Side-chain swaps in a minibinder against a bacterial cysteine methyltransferase

The target is a bacterial cysteine methyltransferase.

Target sequence: MSWSEQVKTWVKRIPAGRVATYGQIAALSGHPRASRQVGTILRASQEDALPWHRVLNAQGEVSTWKLGVGDLQMARLEAEGIVFEAGKCDLKRFLWQPETELLLG

Starting minibinder sequence: MSEEEIRRILLKLLSALYEILEEIARRSKDEFNKFFAAEIVQSIREARSNPEASAKSLKELLIMAIIFIIMVLKDEEEEDEDEDQ

Backbone model:
């Protein structure tokens, strides 16, 4: 399994109502300094069901790599119960805790 | 344009990037960039030998390779500015 597939596998596990950061996904995937390359993988993906919208930067901000993509991302997250204030998600409240998810699975 | 014609074009593009990625894998000072370039090179190799590789998967690989190459070139540009003098 390539590293890009490992990254996408971790992103697919983020539950609705939670978010992850690019750095968190990089660390989970074994290369904690590779957050930029996580972004590369997600931007390049052609998988319609990949929940890339659940990945935010370290400040809890949405993506800006494409016009209008951040507004779409925010709307999808709000539909899942995430709250944005002044364009930022409170990561203390909404950050995914994969150890808890693994214990409950 | 048929899916087969699209596949051929994507494979030609990936083949053109292959040598650039091999050079990054051999010469980059950044150990992760060397690793990731080598992984993309291996993915291109596998795609060229797999007649069932979809146009969608080839497109994803191409986009990833292009974004990565651009990122590496920008990093080297900044590094060269620091080291030129």
């Amino acid at each position: 399994m390539s590293w890009s597939e490992q990254v996408k596998t971790w992103v697919k596990r983020i539950p609705a109502g939670r978010v992850a950061t690019y750095g968190q996904i990089a660390a989970l995937s074994g290369h904690p300094r590779a957050s930029r390359q996580v972004g590369t993988i997600l931007r390049a993906s052609q998988e319609d069901a990949l929940p890339w919208h659940r990945v935010l930067n370290a400040q809890g901000e949405v993506s800006t790599w494409k016009l209008g993509v951040g507004d779409l991302q925010m709307a999808r997250l709000e539909a899942e119960g995430i709250v944005f204030e002044a364009g930022k998600c409170d990561l203390k409240r909404f950050l995914w805790q994969p150890e808890t998810e693994l214990l409950l699975g | 344009m048929s899916e087969e014609e699209i596949r051929r074009i994507l494979l030609k593009l990936l083949s053109a990037l292959y040598e650039i990625l091999e050079e990054i894998a051999r010469r980059s000072k950044d150990e992760f960039n060397k690793f990731f370039a080598a992984e993309i090179v291996q993915s291109i190799r596998e795609a060229r030998s797999n007649p069932e590789a979809s146009a969608k998967s080839l497109k994803e690989l191409l986009i990833m390779a292009i974004i990565f190459i651009i990122m590496v070139l920008k990093d080297e540009e900044e590094e060269d500015e620091d080291e030129d003098q």

The complexes of target and binder are computer models, and every binding outcome drawn from them is a prediction rather than a measurement.

The first candidate swaps the binder's glutamate 39 to valine, in helix 2, and scores far below the starting design, which remains the baseline. Glu39 lies against the target's Ser2 and Trp3 and hydrogen bonds to the Trp3 backbone. Valine, short and nonpolar, cannot make that bond and only grazes Trp3 and Ser4. The binder's Phe32 also slips away from target Trp3, His31 and Ala34, suggesting that the glutamate helps to seat the helix.

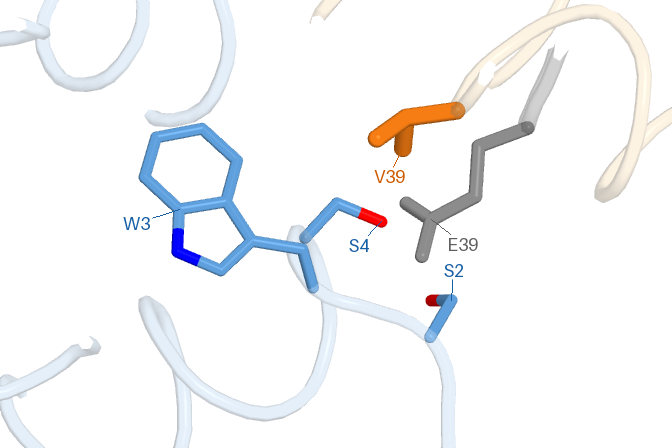
Glutamate 39 to valine near target Ser2, Trp3 and Ser4, with the old side chain in gray, the new one in orange and target residues in blue. These views use one predicted model apiece and draw its polar contacts as dashes; a bond that most other predictions lack is treated as absent in the text.

Changing asparagine 33 to aspartate, also in helix 2, leaves the ranking about where it was. Both side chains hydrogen bond to the target's Gln37. They are similar in size and both can accept a bond from a glutamine amide, so the added charge seems to matter little. The baseline keeps Asn33.

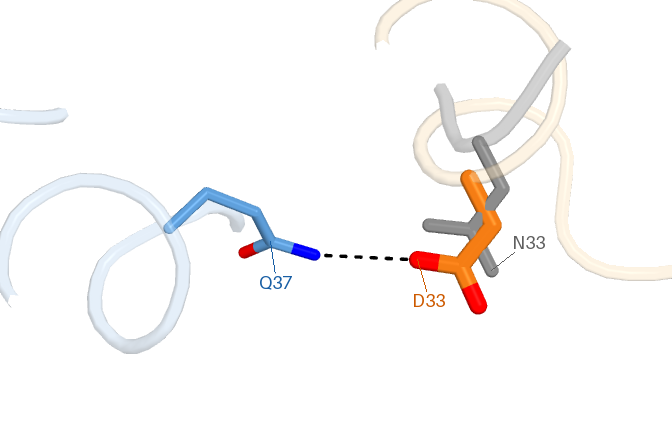
Asparagine 33 to aspartate, beside the target's Gln37.

In helix 3 of the binder, valine 72 to alanine has an essentially neutral predicted effect. Neither residue holds a lasting contact with the target, so trimming the side chain takes little from the interface. A salt bridge appears elsewhere, between binder Lys56 and target Asp48, but brings no evident benefit, and the swap is not adopted.

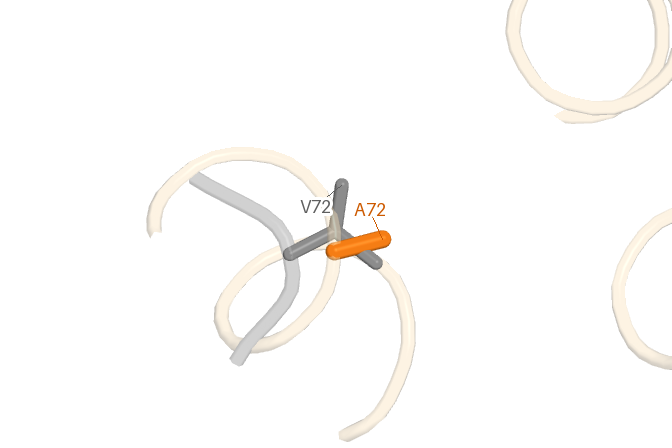
Valine 72 to alanine, with no target residue near enough to be shown.

Swapping phenylalanine 36 to tyrosine in helix 2 is computed to be strongly unfavorable. Phe36 rests against the target's Trp3, Gln37 and Ile41, while tyrosine retains only Trp3 and Ile41. Binder Asn33 also loses its hydrogen bond to Gln37, and binder Met64 its contact with Ile41. The added hydroxyl probably fits poorly on this largely nonpolar patch and disturbs its neighbors. Phe36 stays.

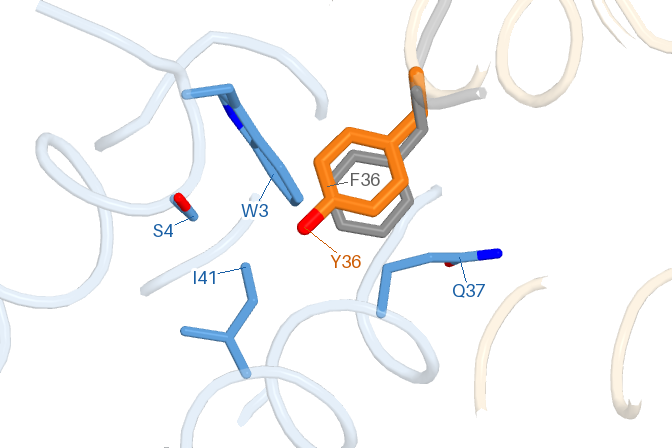
Phenylalanine 36 to tyrosine, among target Trp3, Ser4, Gln37 and Ile41.

A candidate carrying isoleucine 63 to alanine, in helix 3, scores about level with the baseline. Alanine still reaches the target's Ala44, as isoleucine does, which suggests that a methyl group is enough here. Some helix 2 contacts rearrange, with binder Phe32 moving onto target Arg33, to no net effect. Ile63 is retained.

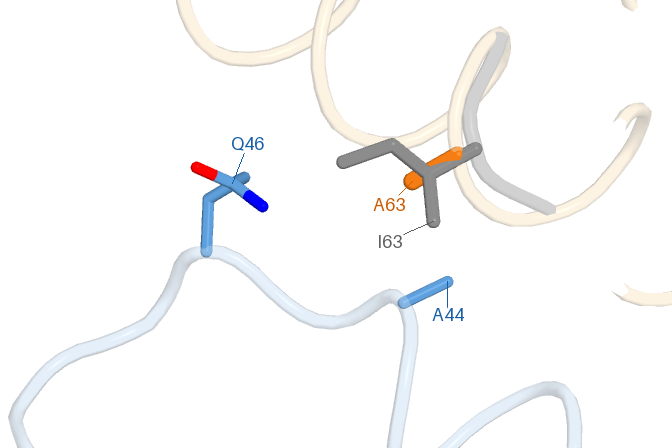
Isoleucine 63 to alanine, with the target's Ala44 and Gln46.

With glutamate 60 to leucine, on the same helix, the design ranks far lower. Glu60 forms a salt bridge with the target's Lys8, lies along the loop residues Ser45 and Gln46, and hydrogen bonds to the Gln46 backbone. Leucine offers neither a charge nor a hydrogen-bonding side chain, a likely reason for the drop. The altered binder cannot be placed reliably on the target, so its contacts are unknown, and the swap is discarded.

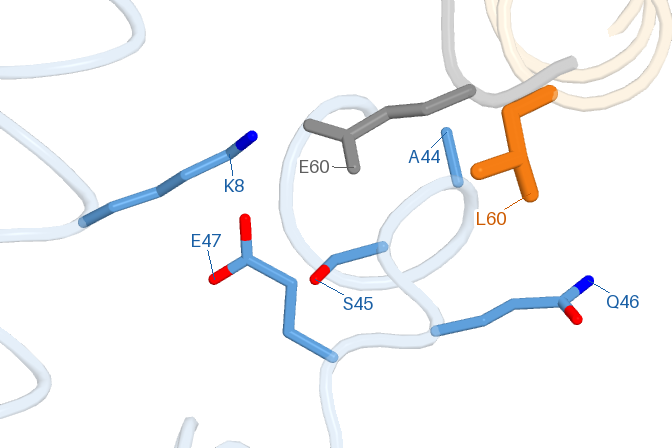
Glutamate 60 to leucine, shown with target Lys8 and the stretch from Ala44 to Glu47.

The predicted effect of serine 43 to lysine, in helix 2, is positive. Serine makes no persistent contact, whereas the longer lysine reaches the target's Ser2 with a hydrogen bond and its Glu5 with a salt bridge. One turn away, binder Glu39 gains hydrogen bonds to the backbone and side chain of target Ser4, although binder Met64 loses touch with that serine. The gain plausibly comes from this wider polar network. The Lys43 design becomes the baseline.

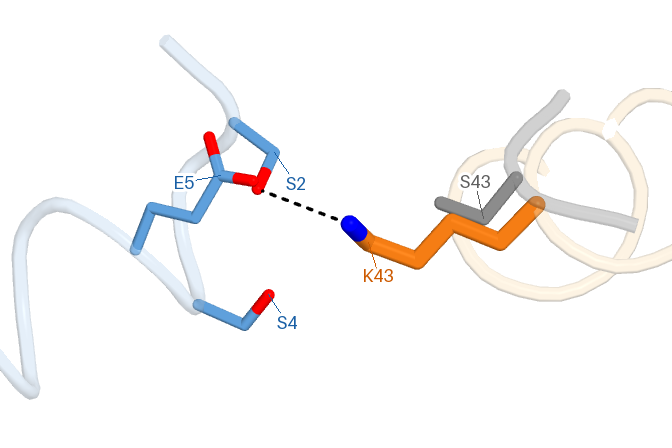
Serine 43 to lysine, alongside the target's Ser2, Ser4 and Glu5.

Against this new baseline, phenylalanine 35 to methionine ranks about the same. The helix 2 phenylalanine leans on the target's Trp3, and methionine keeps that contact while also touching His31. A flexible nonpolar chain apparently covers this spot about as well as a ring does. The baseline continues with Phe35.

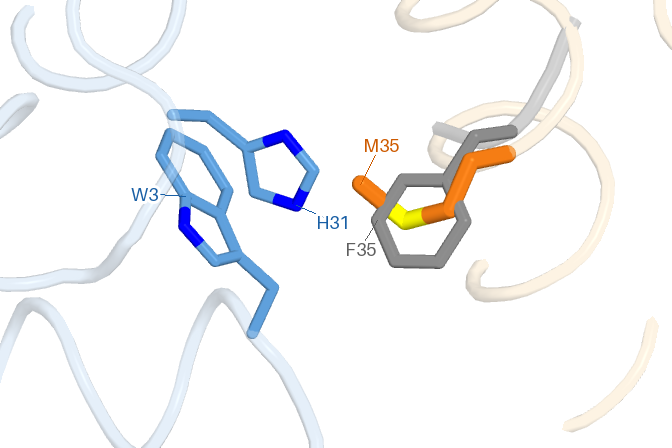
Phenylalanine 35 to methionine, next to target Trp3 and His31.

Phenylalanine 32 to tyrosine, a turn earlier in helix 2, scores below the baseline. Phe32 touches the target's Trp3, His31, Ala34 and Gln37. Tyrosine gives up Trp3 and Gln37 and lies against the target loop alone, at His31, Arg33 and Ala34. The ring may shift to make room for its hydroxyl, with no new hydrogen bond in return. The swap is set aside.

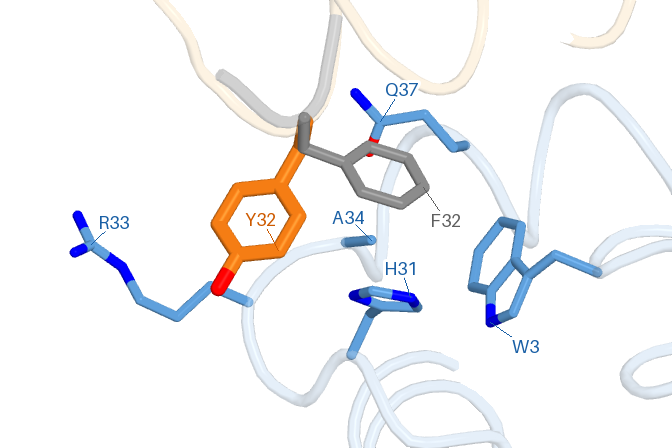
Phenylalanine 32 to tyrosine, amid the target's Trp3, His31, Arg33, Ala34 and Gln37.

Shortening the binder's glutamate 60 to aspartate has a strongly negative predicted effect. Aspartate preserves the contacts with target Ser45 and Gln46, including the backbone hydrogen bond, but the salt bridge to Lys8 is gone. Since the charge is unchanged, the likely issue is reach: a side chain shorter by one methylene group seems unable to serve both the loop and the lysine. Glu60 is kept.

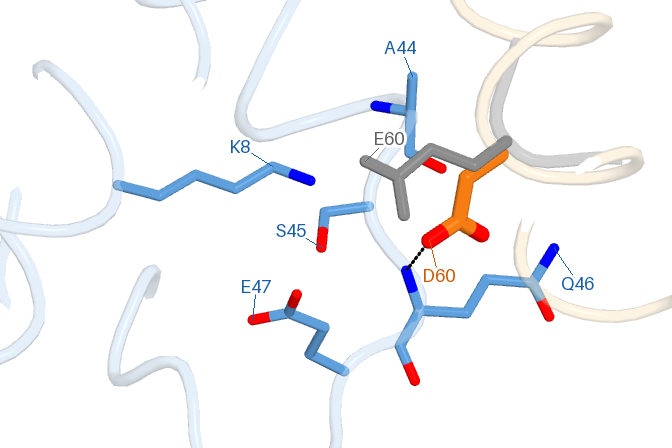
Glutamate 60 to aspartate, with target residues including Lys8, Ser45 and Gln46.

The next candidate, phenylalanine 68 to tyrosine in helix 3, ranks lower and is not carried forward. Either ring only brushes the target's Thr40, and the contacts do not explain the difference. A position can evidently matter even when it contributes little direct contact.

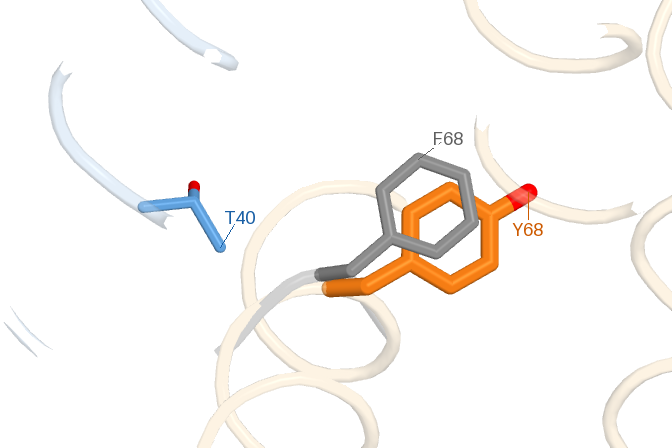
Phenylalanine 68 to tyrosine, near the target's Thr40.

Replacing the binder's glutamate 60 with isoleucine is computed to be highly unfavorable. As with leucine, the model finds no dependable arrangement of the complex. A branched hydrocarbon cannot reproduce the salt bridge to target Lys8 or the hydrogen bond to the Gln46 backbone, and nonpolar bulk appears to be no substitute for them. The baseline is unchanged.

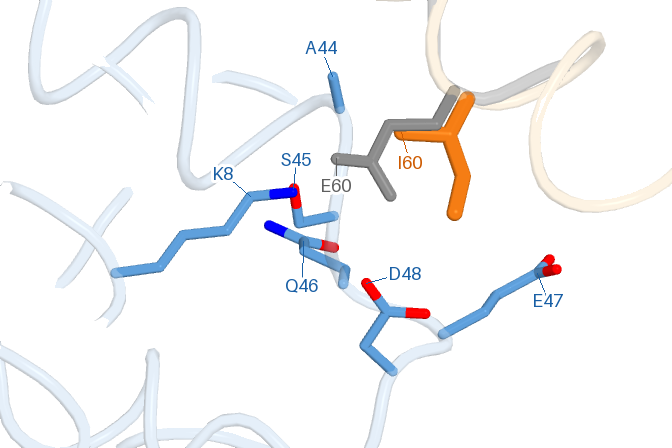
Glutamate 60 to isoleucine, shown with target Lys8 and the stretch from Ala44 to Asp48.

Back in helix 2, glutamate 39 to leucine scores far below the baseline. Leucine still lies against the target's Trp3, but it forfeits the Ser2 contact and all of the glutamate's hydrogen bonds to Trp3 and Ser4. Binder Phe32 shifts much as it does with valine at position 39. Because leucine reaches the target and still fares badly, the missing polar bonds are the likeliest cause. Glu39 remains.

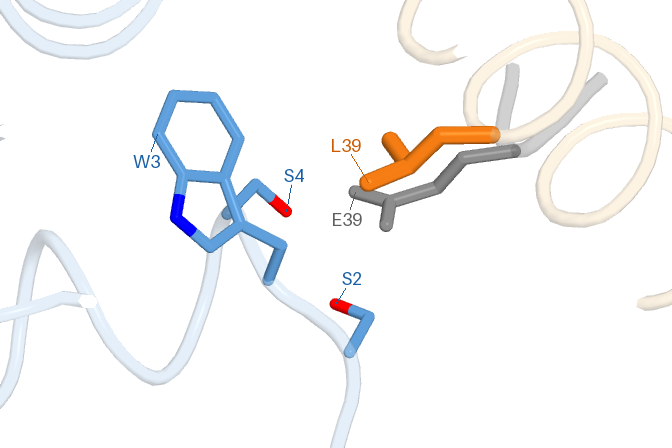
Glutamate 39 to leucine, beside target Ser2, Trp3 and Ser4.

For methionine 71 to asparagine, in helix 3, the predicted effect is negative. Methionine spans the target's Arg36 and Gln37, while asparagine touches only Arg36. Both target residues have polar tips on hydrocarbon stems, and a long nonpolar side chain probably covers those stems better than a short amide can. The baseline holds on to Met71.

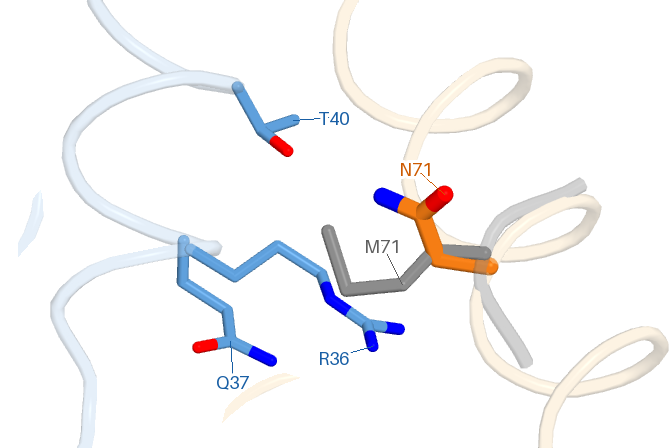
Methionine 71 to asparagine, with the target's Arg36, Gln37 and Thr40.

The candidate with phenylalanine 36 to leucine ranks far lower and is dropped. Leucine touches the same target residues, Trp3, Gln37 and Ile41, and adds Thr40, while binder Phe32 and Glu39 also gain contacts. The pattern of contacts therefore does not account for the result. One possibility is that the flat phenyl ring fills this space in a way that neither the smaller, branched leucine nor the longer, more polar tyrosine can match.

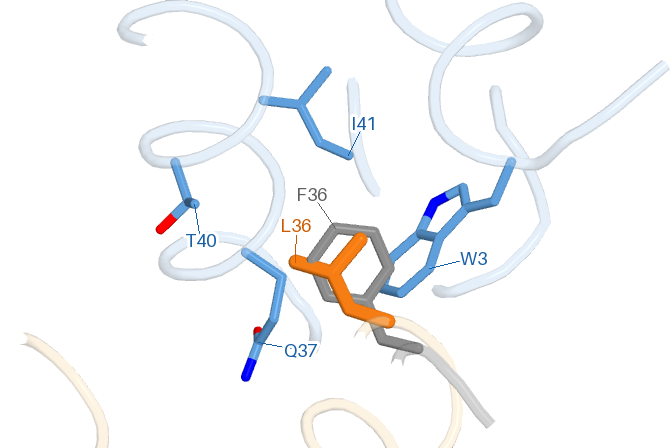
Phenylalanine 36 to leucine, among target Trp3, Gln37, Thr40 and Ile41.

Swapping the binder's phenylalanine 32 to asparagine is computed to be favorable. Asparagine lets go of the target's Trp3, His31 and Gln37, settles against Arg33 and Ala34, and hydrogen bonds to the Arg33 backbone. Binder Phe36 picks up target Thr40, and binder Ile67 picks up target Ala44. Tyrosine at position 32 also moves toward this loop but forms no such bond, so the benefit may lie in a compact side chain that can engage the backbone. Asn32 joins Lys43 in the baseline.

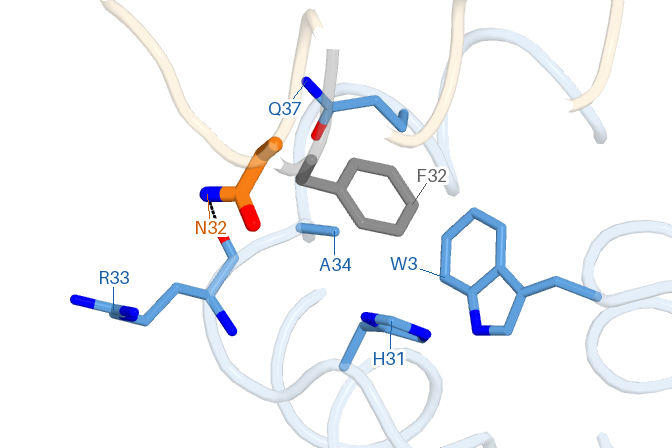
Phenylalanine 32 to asparagine, amid the target's Trp3, His31, Arg33, Ala34 and Gln37.

On that background, phenylalanine 35 to glutamate scores about even with the baseline. Glutamate keeps the ring's contacts with target Trp3 and His31 and adds a hydrogen bond to His31. Meanwhile binder Asn32 trades its hold on target Arg33 for a contact with Trp3, and binder Lys43 loses its salt bridge to target Glu5. The gains and losses may roughly cancel, and the swap is not taken up.

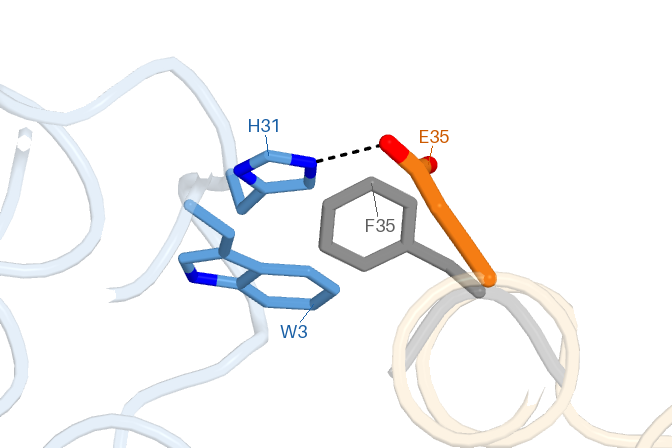
Phenylalanine 35 to glutamate, next to target Trp3 and His31.

Lysine 59 to phenylalanine, in helix 3, makes little difference to the ranking. Both side chains rest against the target's Gln46, and lysine has no salt bridge to the target to lose. This contact seems to accept a ring as readily as a charged chain. Lys59 stays in place.

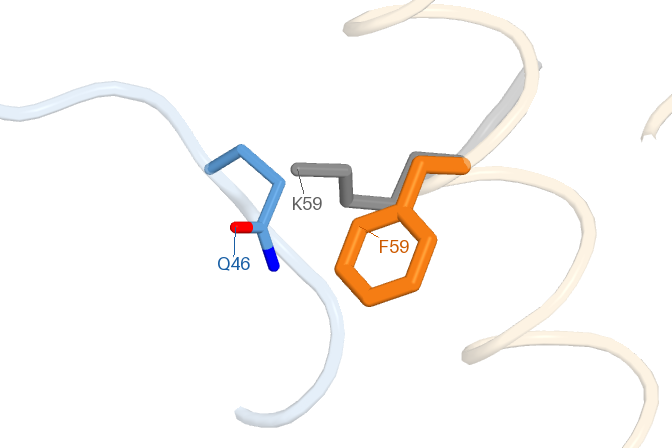
Lysine 59 to phenylalanine, beside the target's Gln46.

The best design overall carries serine 43 to lysine and phenylalanine 32 to asparagine. It ranks higher than the starting design, and its interface is predicted with confidence.

Final minibinder sequence: MSEEEIRRILLKLLSALYEILEEIARRSKDENNKFFAAEIVQKIREARSNPEASAKSLKELLIMAIIFIIMVLKDEEEEDEDEDQ

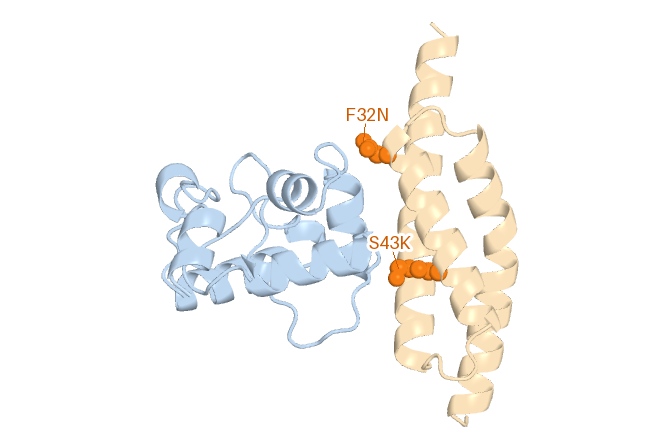
The whole final complex, with the target in pale blue, the binder in pale orange and the side chains that differ from the start as orange spheres.

Taken together, the predictions favor a binder built around Phe36, Glu39 and Glu60. Position 36 calls for phenylalanine against the target's Trp3, Gln37, Thr40 and Ile41, with both tyrosine and leucine scoring far below it. Position 39 favors a glutamate that hydrogen bonds to target Trp3 and Ser4. Position 60 favors an acid long enough to reach both target Lys8 and the Gln46 backbone. Branched nonpolar residues at either glutamate are best avoided, as is aspartate at 60.

Around these anchors, the models reward well-placed polar groups: a lysine at binder position 43 facing target Ser2 and Glu5, and an asparagine at 32 facing the backbone of target Arg33. They prefer methionine to asparagine at 71, and they disfavor tyrosine in place of phenylalanine at 32 and 68. Binder Met64, Ile67 and Asp75 also meet the target, the last through a salt bridge to Arg36, but their importance is untested. Binder positions 33, 35, 59, 63 and 72 tolerate the swaps tried and appear to offer the most freedom, provided that the central phenylalanine and the two glutamates stay in place.